# A nanobody against a Mobiluncus curtisii helix-turn-helix protein

Our target is a DNA-binding helix-turn-helix protein from Mobiluncus curtisii.

Target sequence: MDMEIVETPVDTPEKFGQLIRMRRVIFDYTQENLAEKAGVSRMAIKRLEAGNPNVRLDTALKAAQAVGVPLPTILEGNPK

Starting nanobody, numbered sequentially along the chain: EVQLVESGGGLVQAGGSLRLSCVASGISSSIKNGAWYRQPPGNERDWVATIYGEKLKYADSVKGRFTVSRDNAKNTLYLQMNSLEPEDTATYYCWDNRRLIWGQGTLVTVSS

Every structure here is computed rather than measured, so each effect on binding is a prediction.

## Step 1: R98Q

R98Q appears inconsequential for predicted binding. In the binder's CDR3, arginine forms a salt bridge with the target's E7 and rests against E4. Glutamine gives up both but keeps a backbone-to-backbone hydrogen bond with E7, which suggests the charge is dispensable in this setting. The starting sequence remains our working design.

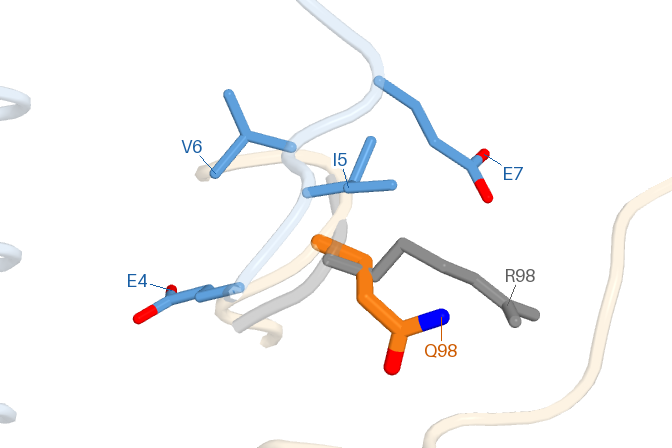
R98Q beside target E4 and E7, with the old side chain gray, the new one orange and target residues blue. Here and below, any dashes link polar atoms that lie close in one sampled model; the discussion ignores those that don't recur across predictions.

## Step 2: Y52S and R98L

In the variant with Y52S and R98L, predicted binding is far weaker than in the working design. The binder's Y52, in CDR2, normally touches target M1, M22 and I26 and hydrogen-bonds to the backbone of E4. Serine removes that ring while leucine removes the charge at 98. No reliable complex emerges, so we cannot apportion the blame, and we keep neither mutation.

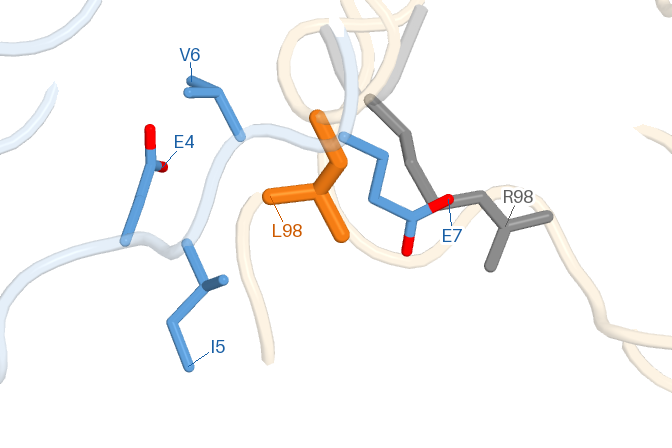
R98L near target E4 and E7.

## Step 3: R99H and L100I

Swap in R99H and L100I, and we get a stronger predicted binder. Both sit in CDR3. Histidine gives up arginine's salt bridge to target E7 and only grazes E7 and T8. Isoleucine keeps leucine's contacts with target V6, T8 and K15 and also reaches Q18. Meanwhile, the binder's W95 replaces Y37 as Q18's hydrogen-bond partner, and its R98 gains a salt bridge to target E4. A snugger fit may be responsible, but we cannot credit either mutation alone. Both enter the working design.

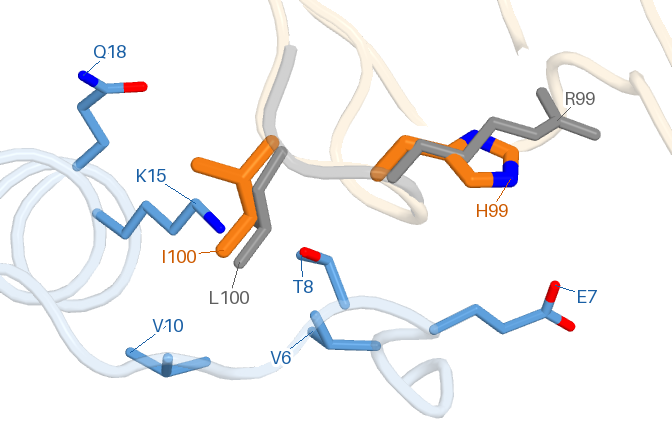
R99H and L100I among target V6, E7, T8, K15 and Q18.

## Step 4: N97Y

N97Y appears beneficial to predicted binding. Asparagine at this CDR3 position hydrogen-bonds to target E4 and touches M22. Tyrosine trades that bond for one to R23 and lies against E4, V6, L19, M22 and I26. Its ring plausibly fills a largely hydrophobic space between the target's N-terminal loop and the neighboring helix, with the hydroxyl finding a polar partner. We carry it forward.

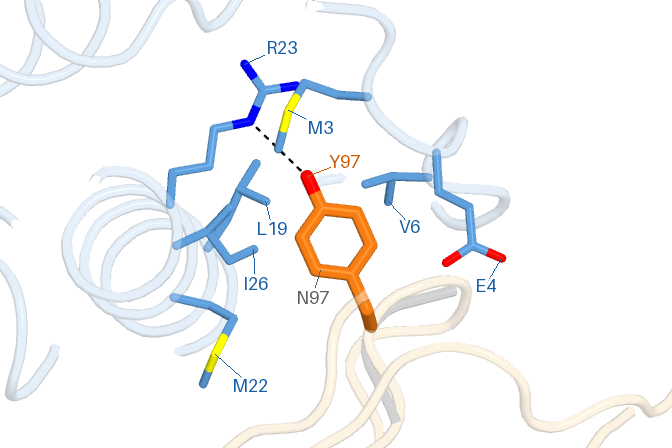
N97Y with target E4, V6, L19, M22, R23 and I26.

## Step 5: Y97D

In the Y97D variant, the computed association is much weaker, and the binder finds no dependable placement. Aspartate removes the ring and would put a negative charge among the target's hydrophobic side chains, near acidic E4. Either could explain the loss. We keep tyrosine.

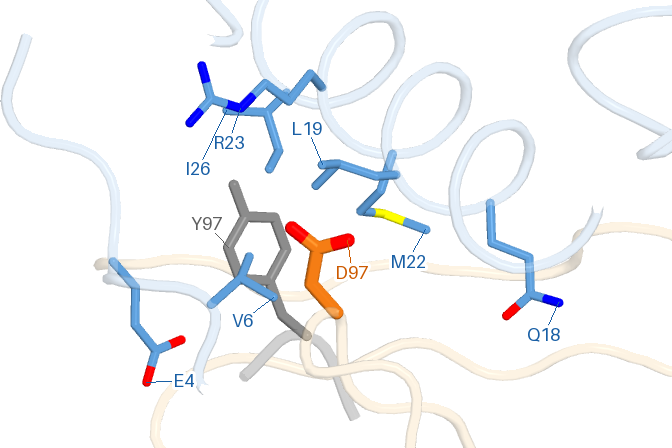
Y97D laid onto the earlier pose, near target E4, L19, M22 and R23.

## Step 6: Y52K

Put in Y52K and the nanobody is expected to bind far more weakly. By now, this CDR2 tyrosine lies against target M3, E4 and I26 and still bonds to the E4 backbone. Lysine yields no trustworthy structure, perhaps because a flexible, charged chain cannot stand in for a flat ring. Y52 stays.

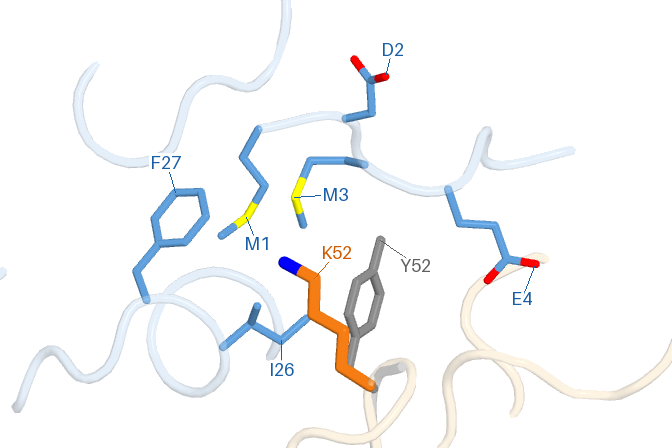
Y52K superimposed on the earlier pose, near target M3, E4 and I26.

## Step 7: R98T

R98T looks neutral for predicted binding. The binder loses its salt bridges to target E4 and E7, but threonine hydrogen-bonds to E4 and preserves the backbone pairing with E7. Those bonds seem sufficient here. With nothing gained, we retain arginine.

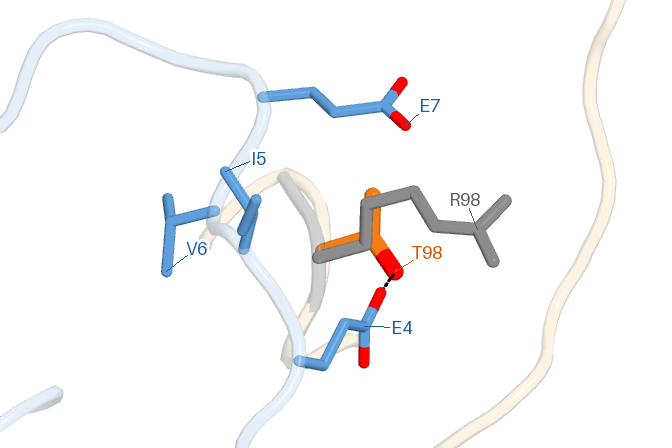
R98T alongside target E4 and E7.

## Step 8: Y52R

With Y52R, modeled binding is far weaker than in the working design, and no convincing complex forms. Arginine is large and could in principle pair with target E4, yet bulk and a complementary charge apparently do not replace tyrosine's fit against M3 and I26. We discard it.

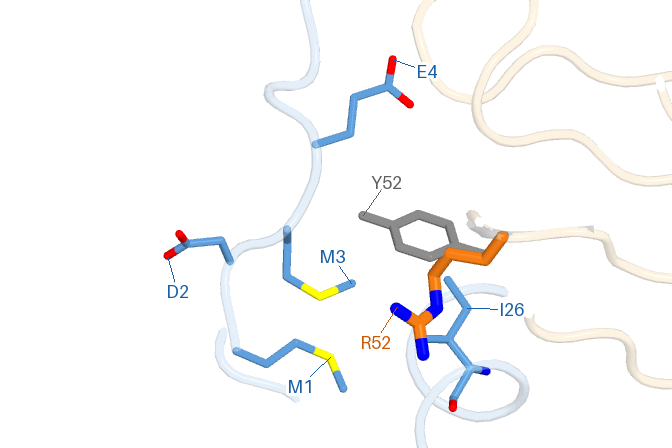
Y52R placed on the earlier pose, beside target M3, E4 and I26.

## Step 9: I100N

Swap in I100N and we have a much weaker predicted binder. Isoleucine nestles among target V6, T8, K15 and Q18. Asparagine retains only K15, adding a hydrogen bond to its backbone, and the binder's Y37 takes the Q18 bond back from W95. Notice that similar size is not enough: a new polar bond apparently cannot repay the lost hydrophobic contact. Isoleucine stays.

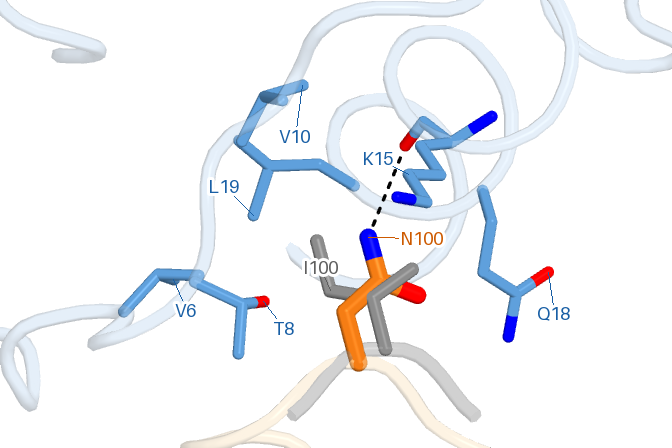
I100N amid target V6, T8, K15 and Q18.

## Step 10: Y52D

Y52D appears severely detrimental to predicted binding, again leaving no reliable structure. Aspartate is short and would bring a negative charge near target D2 and E4. But positive residues fare badly here too, so the missing ring is the simpler common explanation. The working design is unchanged.

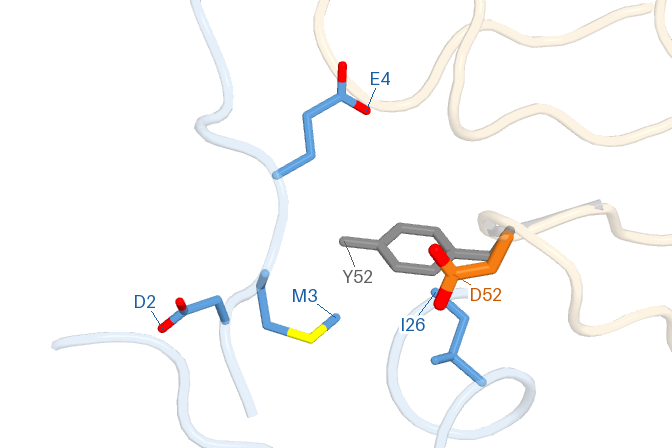
Y52D overlaid on the earlier pose, with target D2, M3, E4 and I26.

## Step 11: N33T

In the N33T variant, predicted binding is stronger than in the working design. Asparagine, in CDR1, already hydrogen-bonds to target E4. Threonine does so too and adds a bond from its own backbone. The binder's K32 now touches E4 and its Y97 reaches target M3, while Y52 lets go of E4. The shorter, branched side chain may let CDR1 settle closer to this glutamate. We adopt it.

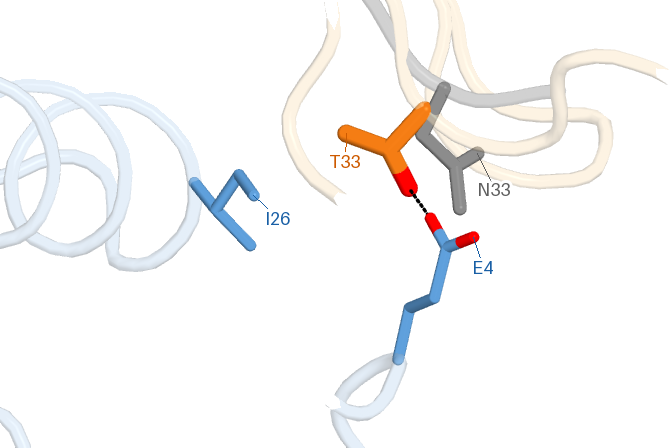
N33T with target E4 and I26.

## Step 12: L56K and H99L

Introduce L56K and H99L, and we expect a weaker binder. Position 56, in CDR2, has no lasting target contact with either side chain. Leucine at 99 rests on target E7, which histidine only brushes, and the binder's R98 loses some close contact with E4. These small shifts do not clearly explain the decline. Neither mutation is kept.

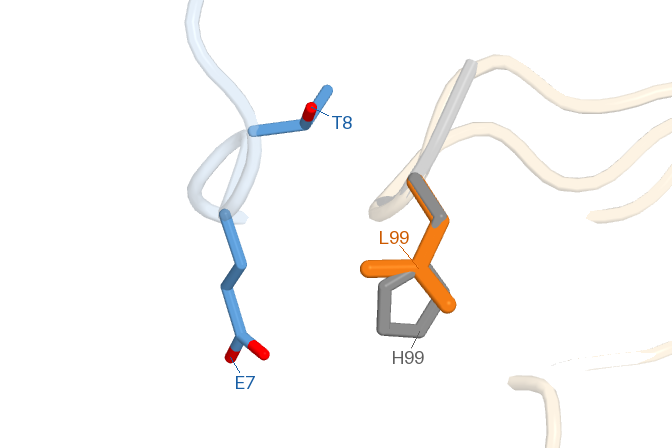
H99L near target E7 and T8.

## Step 13: Y52F and R98M

Together, Y52F and R98M appear highly detrimental to predicted binding. Phenylalanine keeps tyrosine's contact with target I26 and adds M1 and M3. Methionine keeps the backbone pairing with target E7 but cannot form arginine's salt bridges. The binder's T33 also loses its hydrogen bonds to E4. A looser hold on that glutamate may be the cause, though we cannot separate the mutations. We drop both.

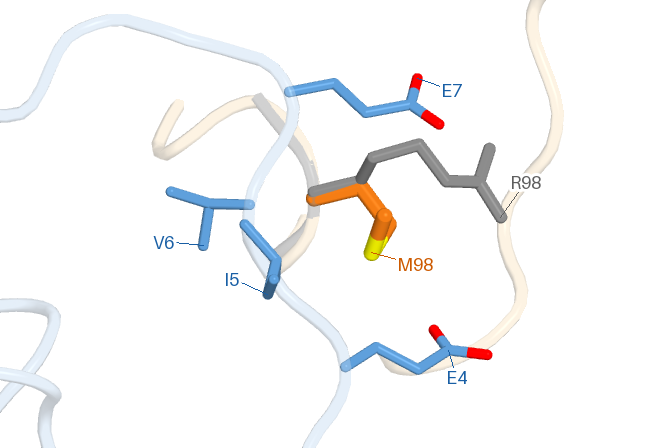
R98M beside target E4 and E7.

## Step 14: H99L

With H99L alone, computed binding is about as strong as in the working design. Leucine again leans on target E7, to no evident benefit. This suggests that the decline in step 12 comes from L56K or from the combination. We stay with histidine.

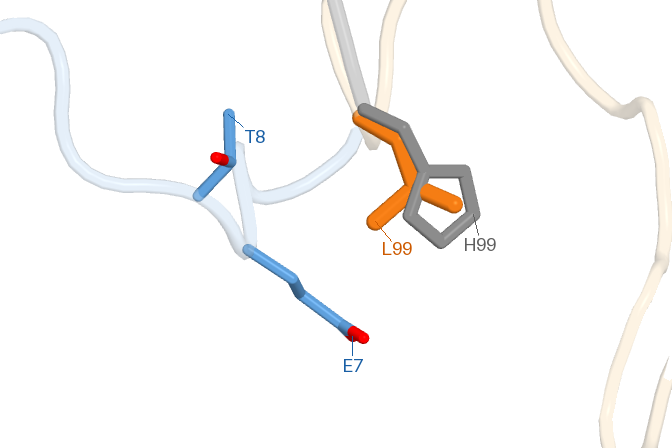
H99L next to target E7 and T8.

## Step 15: E54S

Swap in E54S and the nanobody is predicted to bind much as before. Neither glutamate nor serine at this CDR2 position holds on to the target, which probably explains why removing the charge matters so little. The binder's Y52 picks up target M1, but we have no reason to adopt the mutation.

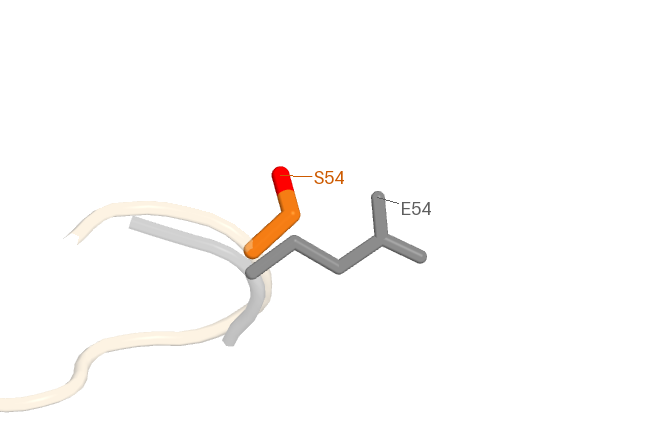
E54S, with no target residue close enough to be drawn.

## Step 16: W95M

W95M appears very damaging to predicted binding. This CDR3 tryptophan covers target Q18 and M22 and hydrogen-bonds to Q18. Methionine touches both but lacks the ring NH that donates the bond. The binder's Y37 and T50 also lose target M22, so the broad ring may help organize the surrounding contacts. Small gains elsewhere do not compensate, and we keep tryptophan.

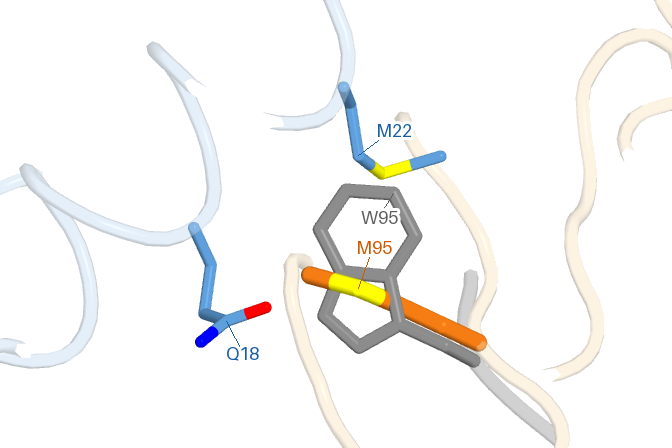
W95M against target Q18 and M22.

## Step 17: S28G and Y97F

In the variant carrying S28G and Y97F, predicted binding is far weaker. Serine, in CDR1, only skims target E7, and glycine makes no stable contact. Phenylalanine keeps target E4, V6, L19 and M22 but loses M3 and the hydrogen bond to R23. We might suspect the missing hydroxyl, although glycine could also loosen its loop. Neither goes forward.

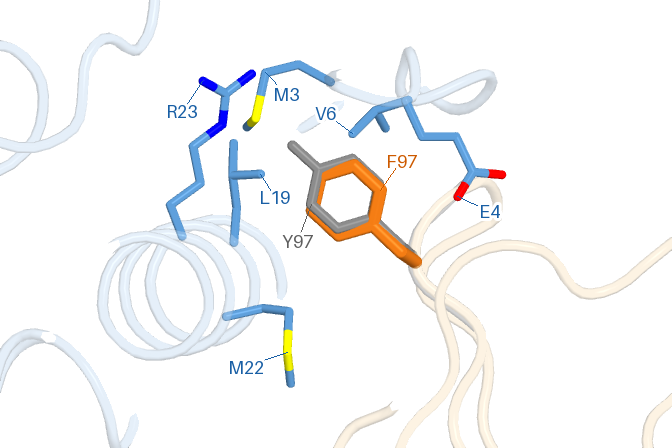
Y97F among target M3, E4, V6, L19, M22 and R23.

## Step 18: Y97F

Make Y97F alone and we again get a much weaker predicted binder. The same contacts with target M3 and R23 disappear, so S28G is not needed for the loss. Since the two side chains differ only by a hydroxyl, we infer that its bond to R23 is an important part of tyrosine's advantage. Y97 remains.

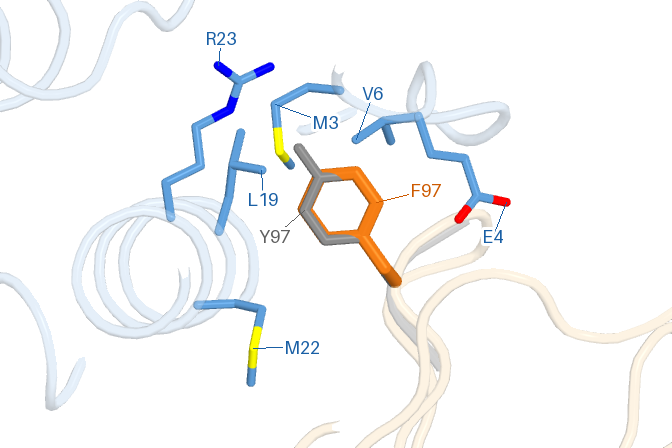
Y97F facing target M3, V6, L19, M22 and R23.

## Step 19: R98T

This time, R98T appears detrimental to predicted binding. As in step 7, threonine replaces the salt bridges with a hydrogen bond to target E4 and keeps the backbone pairing with E7. But the working design now carries N33T, and in this variant the binder's D96 lies close to target E4. Arginine may be offsetting repulsion between those acids, so a once-neutral mutation can depend on its surroundings. We keep R98.

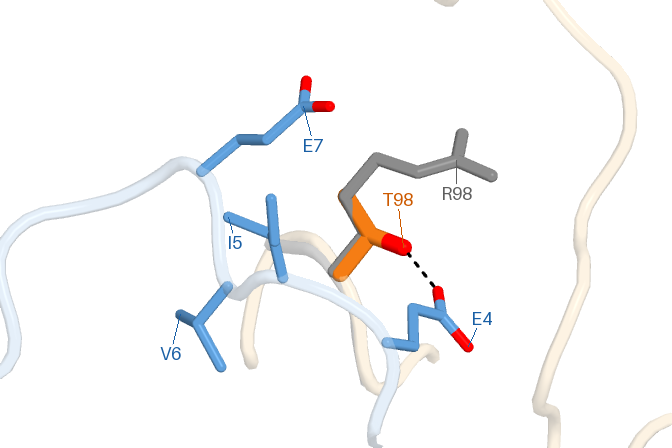
R98T near target E4 and E7.

## What this target wants from a binder

The best design comes from step 11 and carries N33T, N97Y, R99H and L100I. It is predicted to bind far better than the starting nanobody, with a confidently modeled interface.

Final sequence: EVQLVESGGGLVQAGGSLRLSCVASGISSSIKTGAWYRQPPGNERDWVATIYGEKLKYADSVKGRFTVSRDNAKNTLYLQMNSLEPEDTATYYCWDYRHIIWGQGTLVTVSS

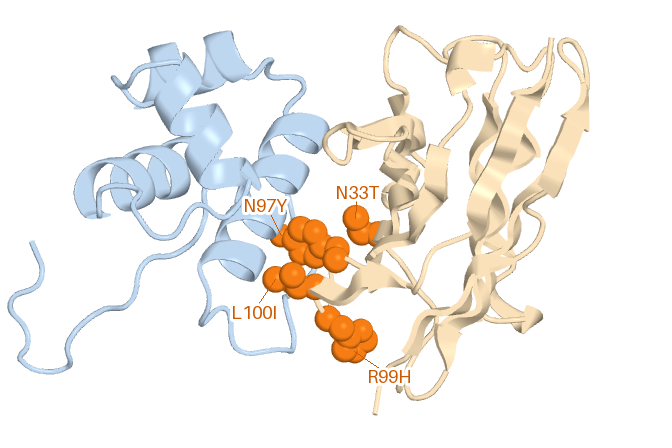
The final complex, with the target pale blue, the binder pale orange and side chains that differ from the start as orange spheres.

The predictions favor a binder whose CDR3 spans the target's N-terminal loop and adjacent helix. They call for tyrosine at 97, its ring against target V6, L19 and M22 and its hydroxyl bonded to R23. They favor tryptophan at 95, covering and bonding to target Q18, and a branched hydrophobic residue at 100, beside target V6, T8 and K15.

Around the target's acidic E4 and E7, the models prefer threonine at binder position 33 and, once that is present, arginine at 98. Tyrosine is the safest choice at 52, against target I26. The binder's K57 pairs with target D28, and its framework Y37 and W47 meet the helix, though these positions go untested. Positions 54 and 99 look more forgiving.

What the predictions discourage is a charged residue at 52 or an acid at 97, a polar amide at 100, and hydrophobic stand-ins at 95 or 97 that keep much of the contact but give up the hydrogen bond.